The starting design is an antibody Fv directed at a DUF3253 domain-containing protein from Acidobacteriaceae.

Target sequence: MKREESTIRATILHLLKQRGEGKTICPSEVARAIAGDTRSDWEPWMEPIRNVAAGMADEGRLQITQRGHPVNAATAKGPIRLRLP

Starting design: VH: QVQLVQSGAEVKKPGSSVKVSCKASGGKSFILGLSWVRQAPGQGLEWMGGINLILDTTNYAQKFQGRVTITADESTSTAYMELSSLRSEDTAVYYCARIDFVDGDDDDDYAGLEIIWGQGTTVTVSS VL: QSALTQPASVSASPGQSITISCTGTSSDFGDHDSVSWYQQHPGKAPKLLIFDDDKRESGVSHRFSGSKSGNTASLTISGLQAEDEADYYCSSGLSGNHKVFGTGTKVTVL

Co-folded model of the target and the binder:
Amino acid sequence: MKREESTIRATILHLLKQRGEGKTICPSEVARAIAGDTRSDWEPWMEPIRNVAAGMADEGRLQITQRGHPVNAATAKGPIRLRLP
Amino acid sequence: QVQLVQSGAEVKKPGSSVKVSCKASGGKSFILGLSWVRQAPGQGLEWMGGINLILDTTNYAQKFQGRVTITADESTSTAYMELSSLRSEDTAVYYCARIDFVDGDDDDDYAGLEIIWGQGTTVTVSS
Amino acid sequence: QSALTQPASVSASPGQSITISCTGTSSDFGDHDSVSWYQQHPGKAPKLLIFDDDKRESGVSHRFSGSKSGNTASLTISGLQAEDEADYYCSSGLSGNHKVFGTGTKVTVL
């Protein structure tokens, strides 16, 4: 669990750096980056990724948006995007 | 745009080893991972193994376990596949491939997906 | 690990539709395993057409469509054109971190 959290954090930051300033990524990109493109391998990572992203947002290290607007990760429903603050 | 550029063709004798390189252009890293796939003349695609730099893991197809080693050098954006104890049936084109994410709709929990293939490296094993 | 089963060849005339099957066991395709489809022209690297069973890769013609039901996935090519003459492979993950490829199907345009 702690190794998974640090892996997710590093992956989120790496993908955002590669995507470029002012751009966003989605949780499924993080999952596929960690586990590959096989759905049964990457899909279980989705909930842990959303939880870690919420924690990063609470720390001010990440912003979570829906349709371009910041949202509260704890209450947000449906698709989200991740970006650097 | 990432391109994967592989090392040139090689002719090897049975019992020797070959090491094929795969370099990502455009300054992108391999942290997302990379697979090696081969294709013997007139045959289908055969997965050999892959490396996941995020999890720091390497996986090999059982057929190649013990003969294949996959490594990466993040500082040069280059991955390597080494196959030892070569036999004539190892004559094939060897490809590297990675997943690349392309821009999707910002409103979706889903990105566009692309697999980037190297140009292939022909390895011929003959006496 | 066994390869996924595909027909060895399929042929049709320009403008017709063809469907290529890809059959695995239940362990090959589990409830959550996804299928990808690749096109390969002679002397070229494979090209991804379909991922996640039915999602087209960017830039792939809408003439290509994919589906999966049970242990069988299908690639359909409608409005067959000469440039569709190629080898086609399905792929699915098996028990983790590697892909299982299908046996391959040669499509011939008559």

Numbering runs sequentially along each chain; binder residues are marked VH or VL, and unmarked residues belong to the target. Every structure and outcome here is a prediction, with no experimental measurement behind it.

CDR-H1 and CDR-H2 lie against the target helices bearing H14, Q18 and I34. The acidic CDR-H3 sets VH F101 on E29, R32 and A33 and reaches the strand residue R81. The light chain meets R32 and the stretch from D37 to S40. Each candidate is made from, and compared with, the best design so far, the incumbent.

## VH G104T

VH G104, in CDR-H3, has no stable target contact. Swap in threonine and the Fv ends up a much stronger predicted binder, becoming the incumbent. VH T104 hydrogen-bonds to R81, and VH D103 gains a salt bridge to K23. Threonine probably helps both by engaging the arginine and by restraining a flexible loop.

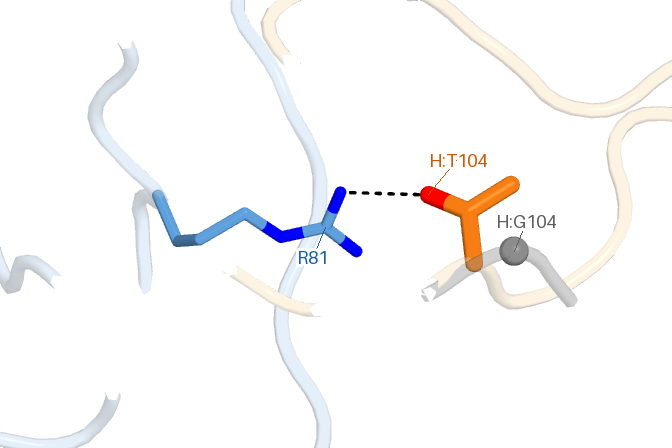
VH G104T beside target R81, with the old residue in gray, the new in orange and the target in blue. In every panel, a dashed line is a polar contact in that particular model; the text goes by what most predictions agree on, which may be fewer bonds.

## VH D103E

VH D103 forms salt bridges with R19 and K23. Lengthening it to glutamate seems to hurt predicted binding. VH E103 still rests against both residues and hydrogen-bonds to T24, but the salt bridges disappear. The extra methylene may carry the carboxylate past its partners.

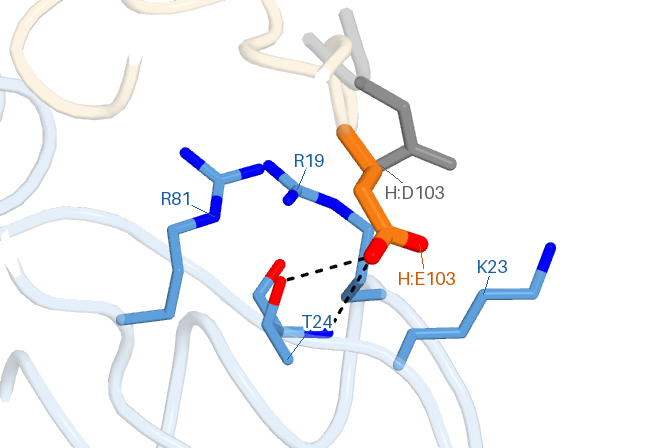
VH D103E among target R19, K23, T24 and R81.

## VH D106E

Further along CDR-H3, VH D106 pairs with the charge of R81. If VH D106E is tested, it should come out behind the incumbent. The glutamate only grazes R81, and the bridge from VH D103 to K23 also goes. Since charge is conserved, side-chain reach is the likely problem.

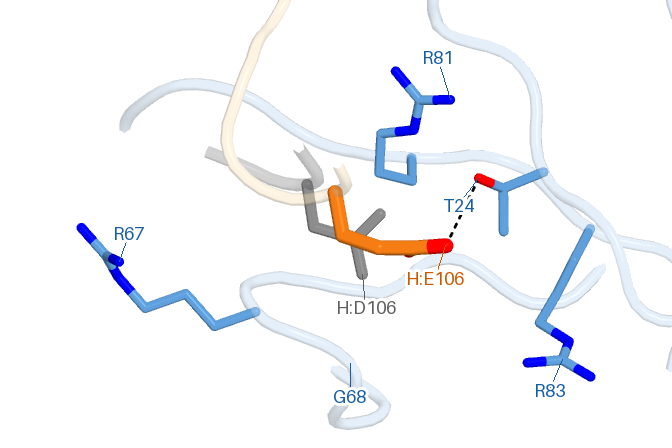
VH D106E with target T24, R67, G68, R81 and R83.

## VH F30R

VH F30, in CDR-H1, makes no consistent contact. Set against the incumbent, the arginine variant is computed to bind far less well. VH R30 forms a salt bridge with E29 but lies against R19, while VH I31 loses H14 and VH I54 loses I34. Repulsion between the arginines and disturbed packing plausibly outweigh the new pair.

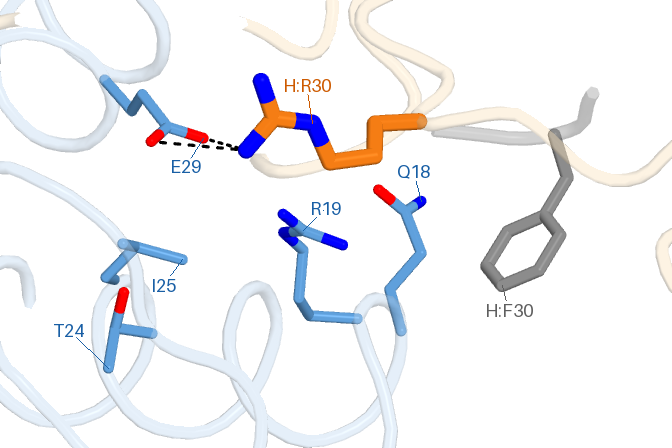
VH F30R near target Q18, R19 and E29, with the old binder overlaid on the new pose.

## VH K28I/D106E

VH K28 rests on Q18, and VH D106 bridges to R81. With VH K28I/D106E, predicted binding weakens. Isoleucine keeps the Q18 contact, whereas glutamate touches R81 without a salt bridge. VH D106E is unfavorable alone and could account for the loss, leaving the isoleucine's effect unresolved.

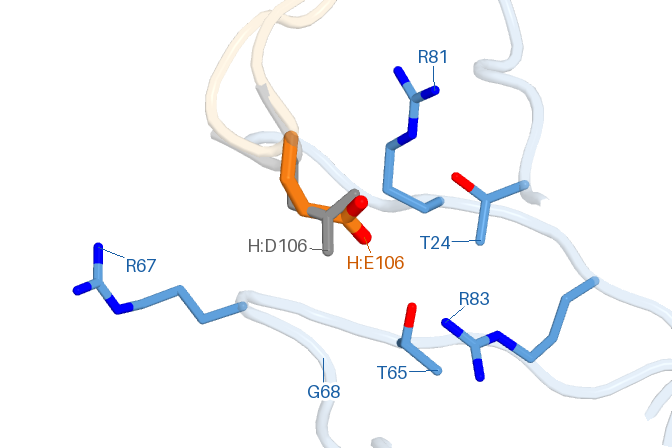
VH D106E in the paired change, with target residues including T24, R67 and R81.

## VH G33Q

VH G33, in CDR-H1, has no lasting target partner. Following VH G33Q, the Fv is expected to bind about as strongly as before, and the incumbent stays. Glutamine hydrogen-bonds to the backbone of R32 and A33, but packing on H14, I34 and D37 elsewhere is reduced. Gains and losses may cancel.

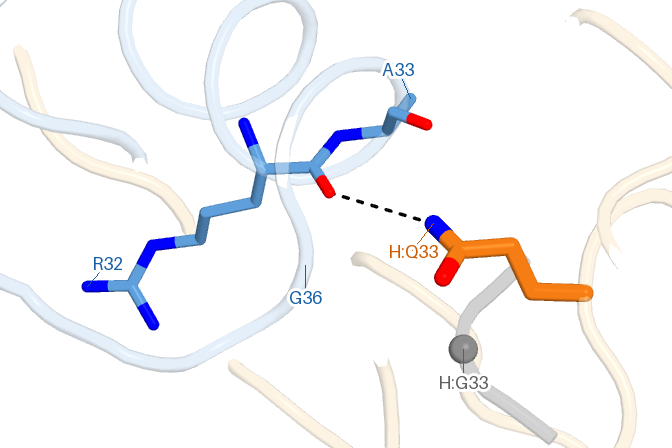
VH G33Q with target R32, A33 and G36.

## VH D107Q/L113E

In the incumbent, VH D107 holds no stable contact, and VH L113 only brushes R32 and D37. Swap in glutamine and glutamate, respectively, and the Fv ends up a far weaker predicted binder. No reliable pose emerges, so contacts cannot explain the loss or assign it to either change.

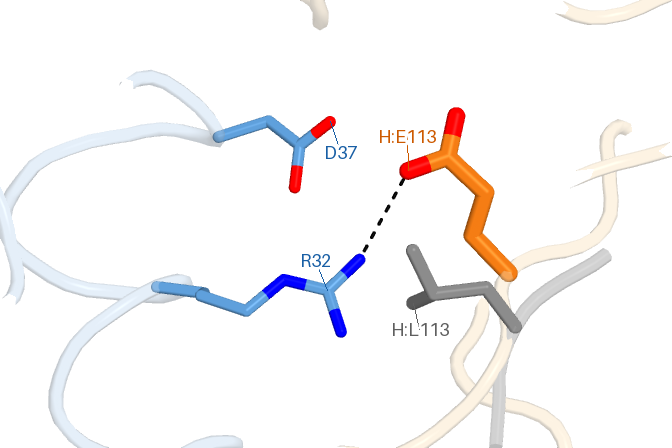
VH L113E with target R32 and D37.

## VH G33Q/VL N97G

This candidate combines glutamine at the uncontacted VH G33 with glycine at VL N97, a CDR-L3 residue that hydrogen-bonds to the A35 backbone and, through its own backbone, to D41. The pair seems to help predicted binding, and both changes are carried forward. VH Q33 again bonds to the backbone of R32 and A33, while VL G97 keeps D41 and gives up A35. Because VH G33Q alone is neutral, the glycine probably supplies the gain, alone or with the glutamine, perhaps by easing the loop's turn.

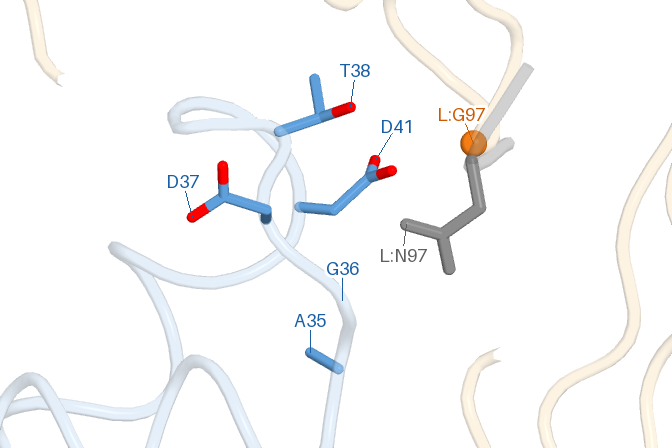
VL N97G with target A35, G36, D37, T38 and D41.

## VH D107A

VH D107 now has a glancing contact with R67. If VH D107A is tested, it should come out level with the incumbent, which is retained. Alanine finds no regular partner, and other contacts are unchanged. This acid appears dispensable, which casts suspicion on VH L113E in the earlier pair without proving it responsible.

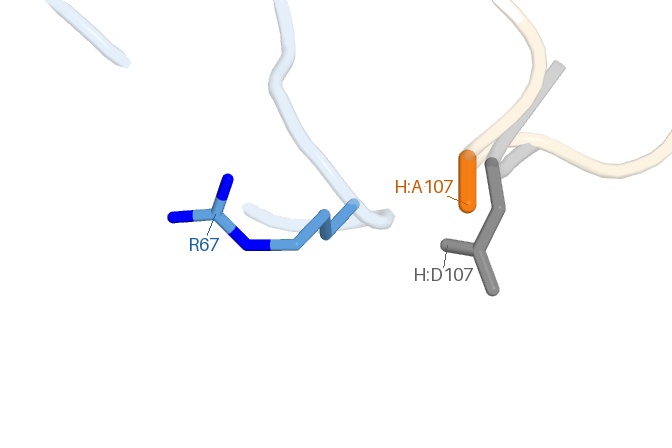
VH D107A beside target R67.

## VL G97H

VL G97 bonds to D41 through its backbone. Set against the incumbent, the histidine variant shows inferior computed binding. VL H97 merely skims T38 and D41, and the hydrogen bond is lost. A bulky ring probably suits this turn less well than glycine does.

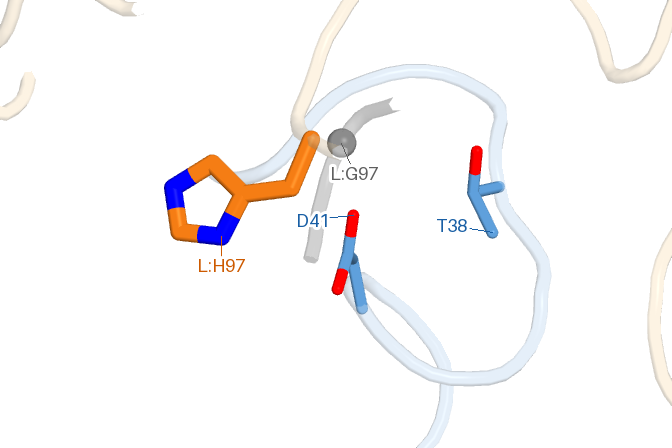
VL G97H with target T38 and D41.

## VL G96F

The neighboring VL G96 also makes a backbone hydrogen bond to D41. With VL G96F, modelled binding weakens sharply. Phenylalanine finds no stable contact, and the heavy chain's packing shifts, with VH I99 leaving D37. The loop may need a conformation that glycine allows, with effects extending across the interface.

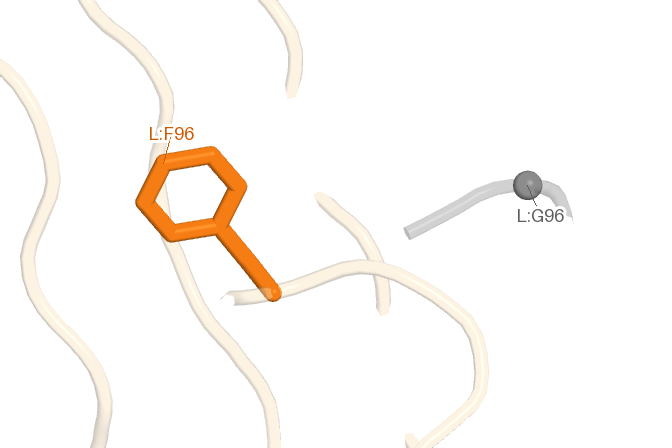
VL G96F, with the old binder overlaid on the new pose and no target residue near enough to draw.

## VL S95G

VL S95 lies in marginal contact with T38, S40 and D41. Following VL S95G, the Fv is predicted to bind more strongly and becomes the incumbent. Glycine's own contacts are just as faint, but VL D33 gains packing on T38 and a bond to the S40 backbone, and VH D107 pairs with R67. The benefit looks indirect, perhaps because a more pliable CDR-L3 lets nearby loops settle.

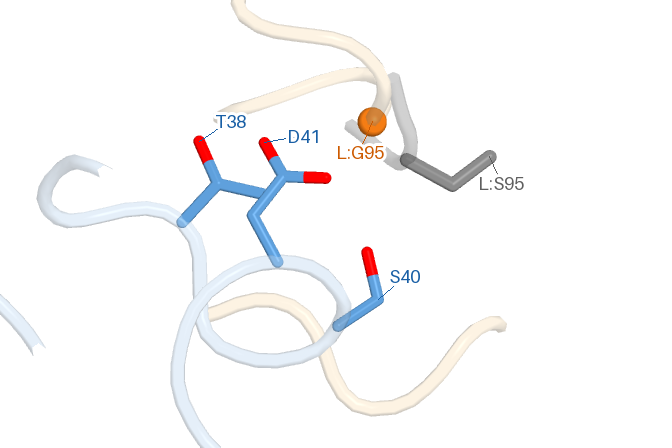
VL S95G with target T38, S40 and D41.

## VH D103S

VH D103 again bridges to R19 and K23. Swap in serine and the Fv is expected to bind much like the incumbent, so the change is not kept. VH S103 scarcely reaches R19, while VL H32 gains contacts with T38 and S40. These salt bridges seem to contribute little net benefit, suggesting that the earlier glutamate suffers from its length more than from losing them.

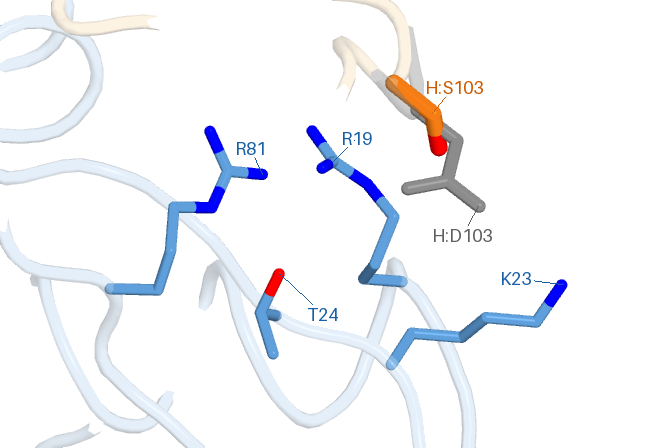
VH D103S among target R19, K23, T24 and R81.

## VH I99D

At the base of CDR-H3, VH I99 lies against D37. Changing it to aspartate seems to hurt predicted binding. VH D99 hardly meets D37, and VH T104 loses a hydrogen bond to R81. The likely cost is lost nonpolar packing, compounded by placing one acid near another.

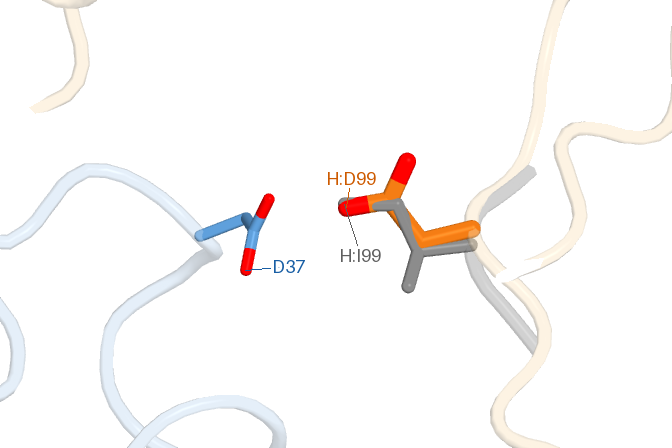
VH I99D beside target D37.

## VH A111P

VH A111, in CDR-H3, sits against the helical residue E29. If VH A111P is tested, it should come out ahead of the incumbent, and it is carried forward. Proline covers both E29 and R32, and the VH D105 backbone gains a bond to R81. The ring plausibly adds contact surface while holding the loop near its bound shape.

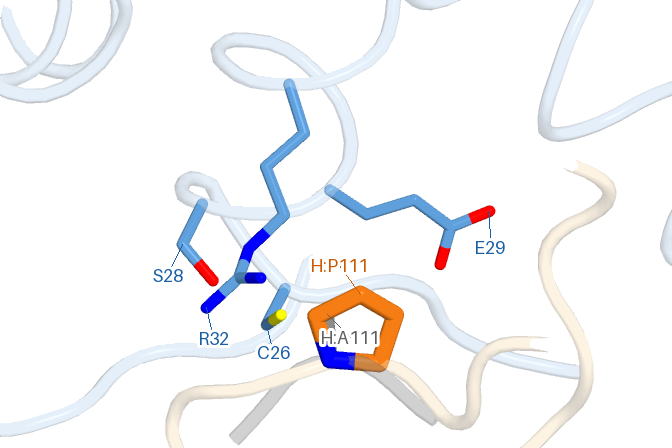
VH A111P with target C26, S28, E29 and R32.

## VL D52Y/G97N

VL D52, in CDR-L2, forms a salt bridge with R32, and the VL G97 backbone bonds to D41. Set against the incumbent, VL D52Y/G97N has markedly inferior predicted binding. Tyrosine lies against R32 and hydrogen-bonds to it but cannot pair with its charge, while asparagine trades D41 for the A35 backbone. Losing the salt bridge and reversing the earlier glycine change may both matter; their shares cannot be separated.

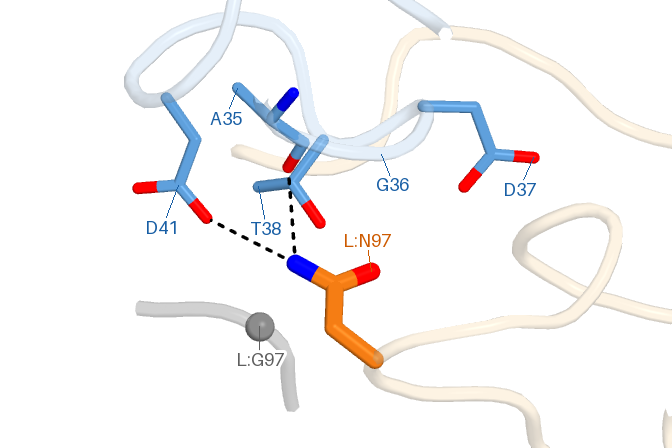
VL G97N with target A35, G36, D37, T38 and D41.

## VH D108P

VH D108 bonds to R81 through its backbone. With VH D108P, predicted binding weakens. Proline preserves that bond, but VH T104 loses its backbone bond to R81, and VH D103 exchanges bridges with R19 and R81 for one with K23. Rigidity here probably distorts the rest of the loop.

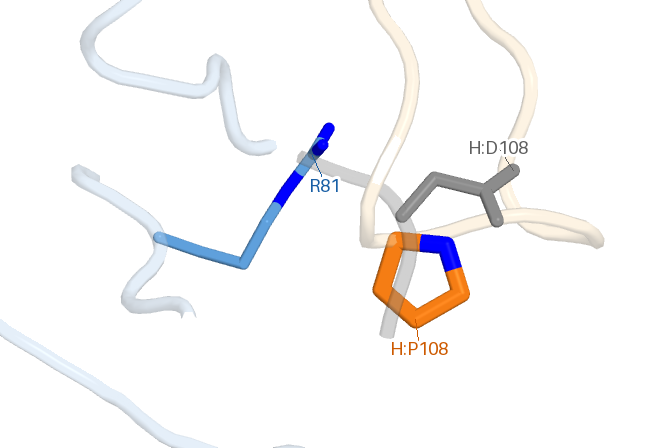
VH D108P beside target R81.

## The resulting design and the target's preferences

The best design overall carries VH G33Q/G104T/A111P and VL S95G/N97G. Its interface is confidently modelled, and it is predicted to bind far better than the starting design.

Final design: VH: QVQLVQSGAEVKKPGSSVKVSCKASGGKSFILQLSWVRQAPGQGLEWMGGINLILDTTNYAQKFQGRVTITADESTSTAYMELSSLRSEDTAVYYCARIDFVDTDDDDDYPGLEIIWGQGTTVTVSS VL: QSALTQPASVSASPGQSITISCTGTSSDFGDHDSVSWYQQHPGKAPKLLIFDDDKRESGVSHRFSGSKSGNTASLTISGLQAEDEADYYCSSGLGGGHKVFGTGTKVTVL

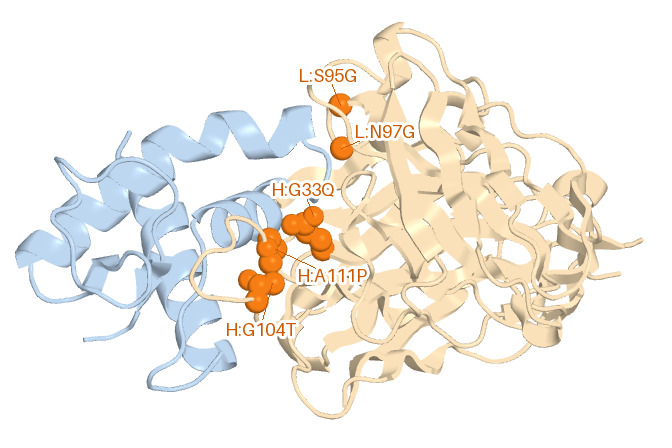
The final complex, with the target in pale blue, the binder in pale orange and side chains that differ from the start as orange spheres.

The predictions favor a CDR-H3 that surrounds R81 with short polar side chains and backbone hydrogen bonds, notably through threonine at VH 104 and aspartate at VH 106. Along E29, R32, A33 and D37, they favor nonpolar packing from VH P111 and VH I99, alongside the unvaried VH F101. In the light chain, they favor glycines at VL 95 to 97, where the backbone meets D41. The best model also retains salt bridges from VL D52 to R32 and VL K99 to D37, though neither is tested in isolation.

Serine at VH 103 and alanine at VH 107 appear tolerated. The predictions disfavor longer acids at VH 103 and 106, bulky rings at VL 96 and 97, proline at VH 108, and like charges placed beside R19 or D37.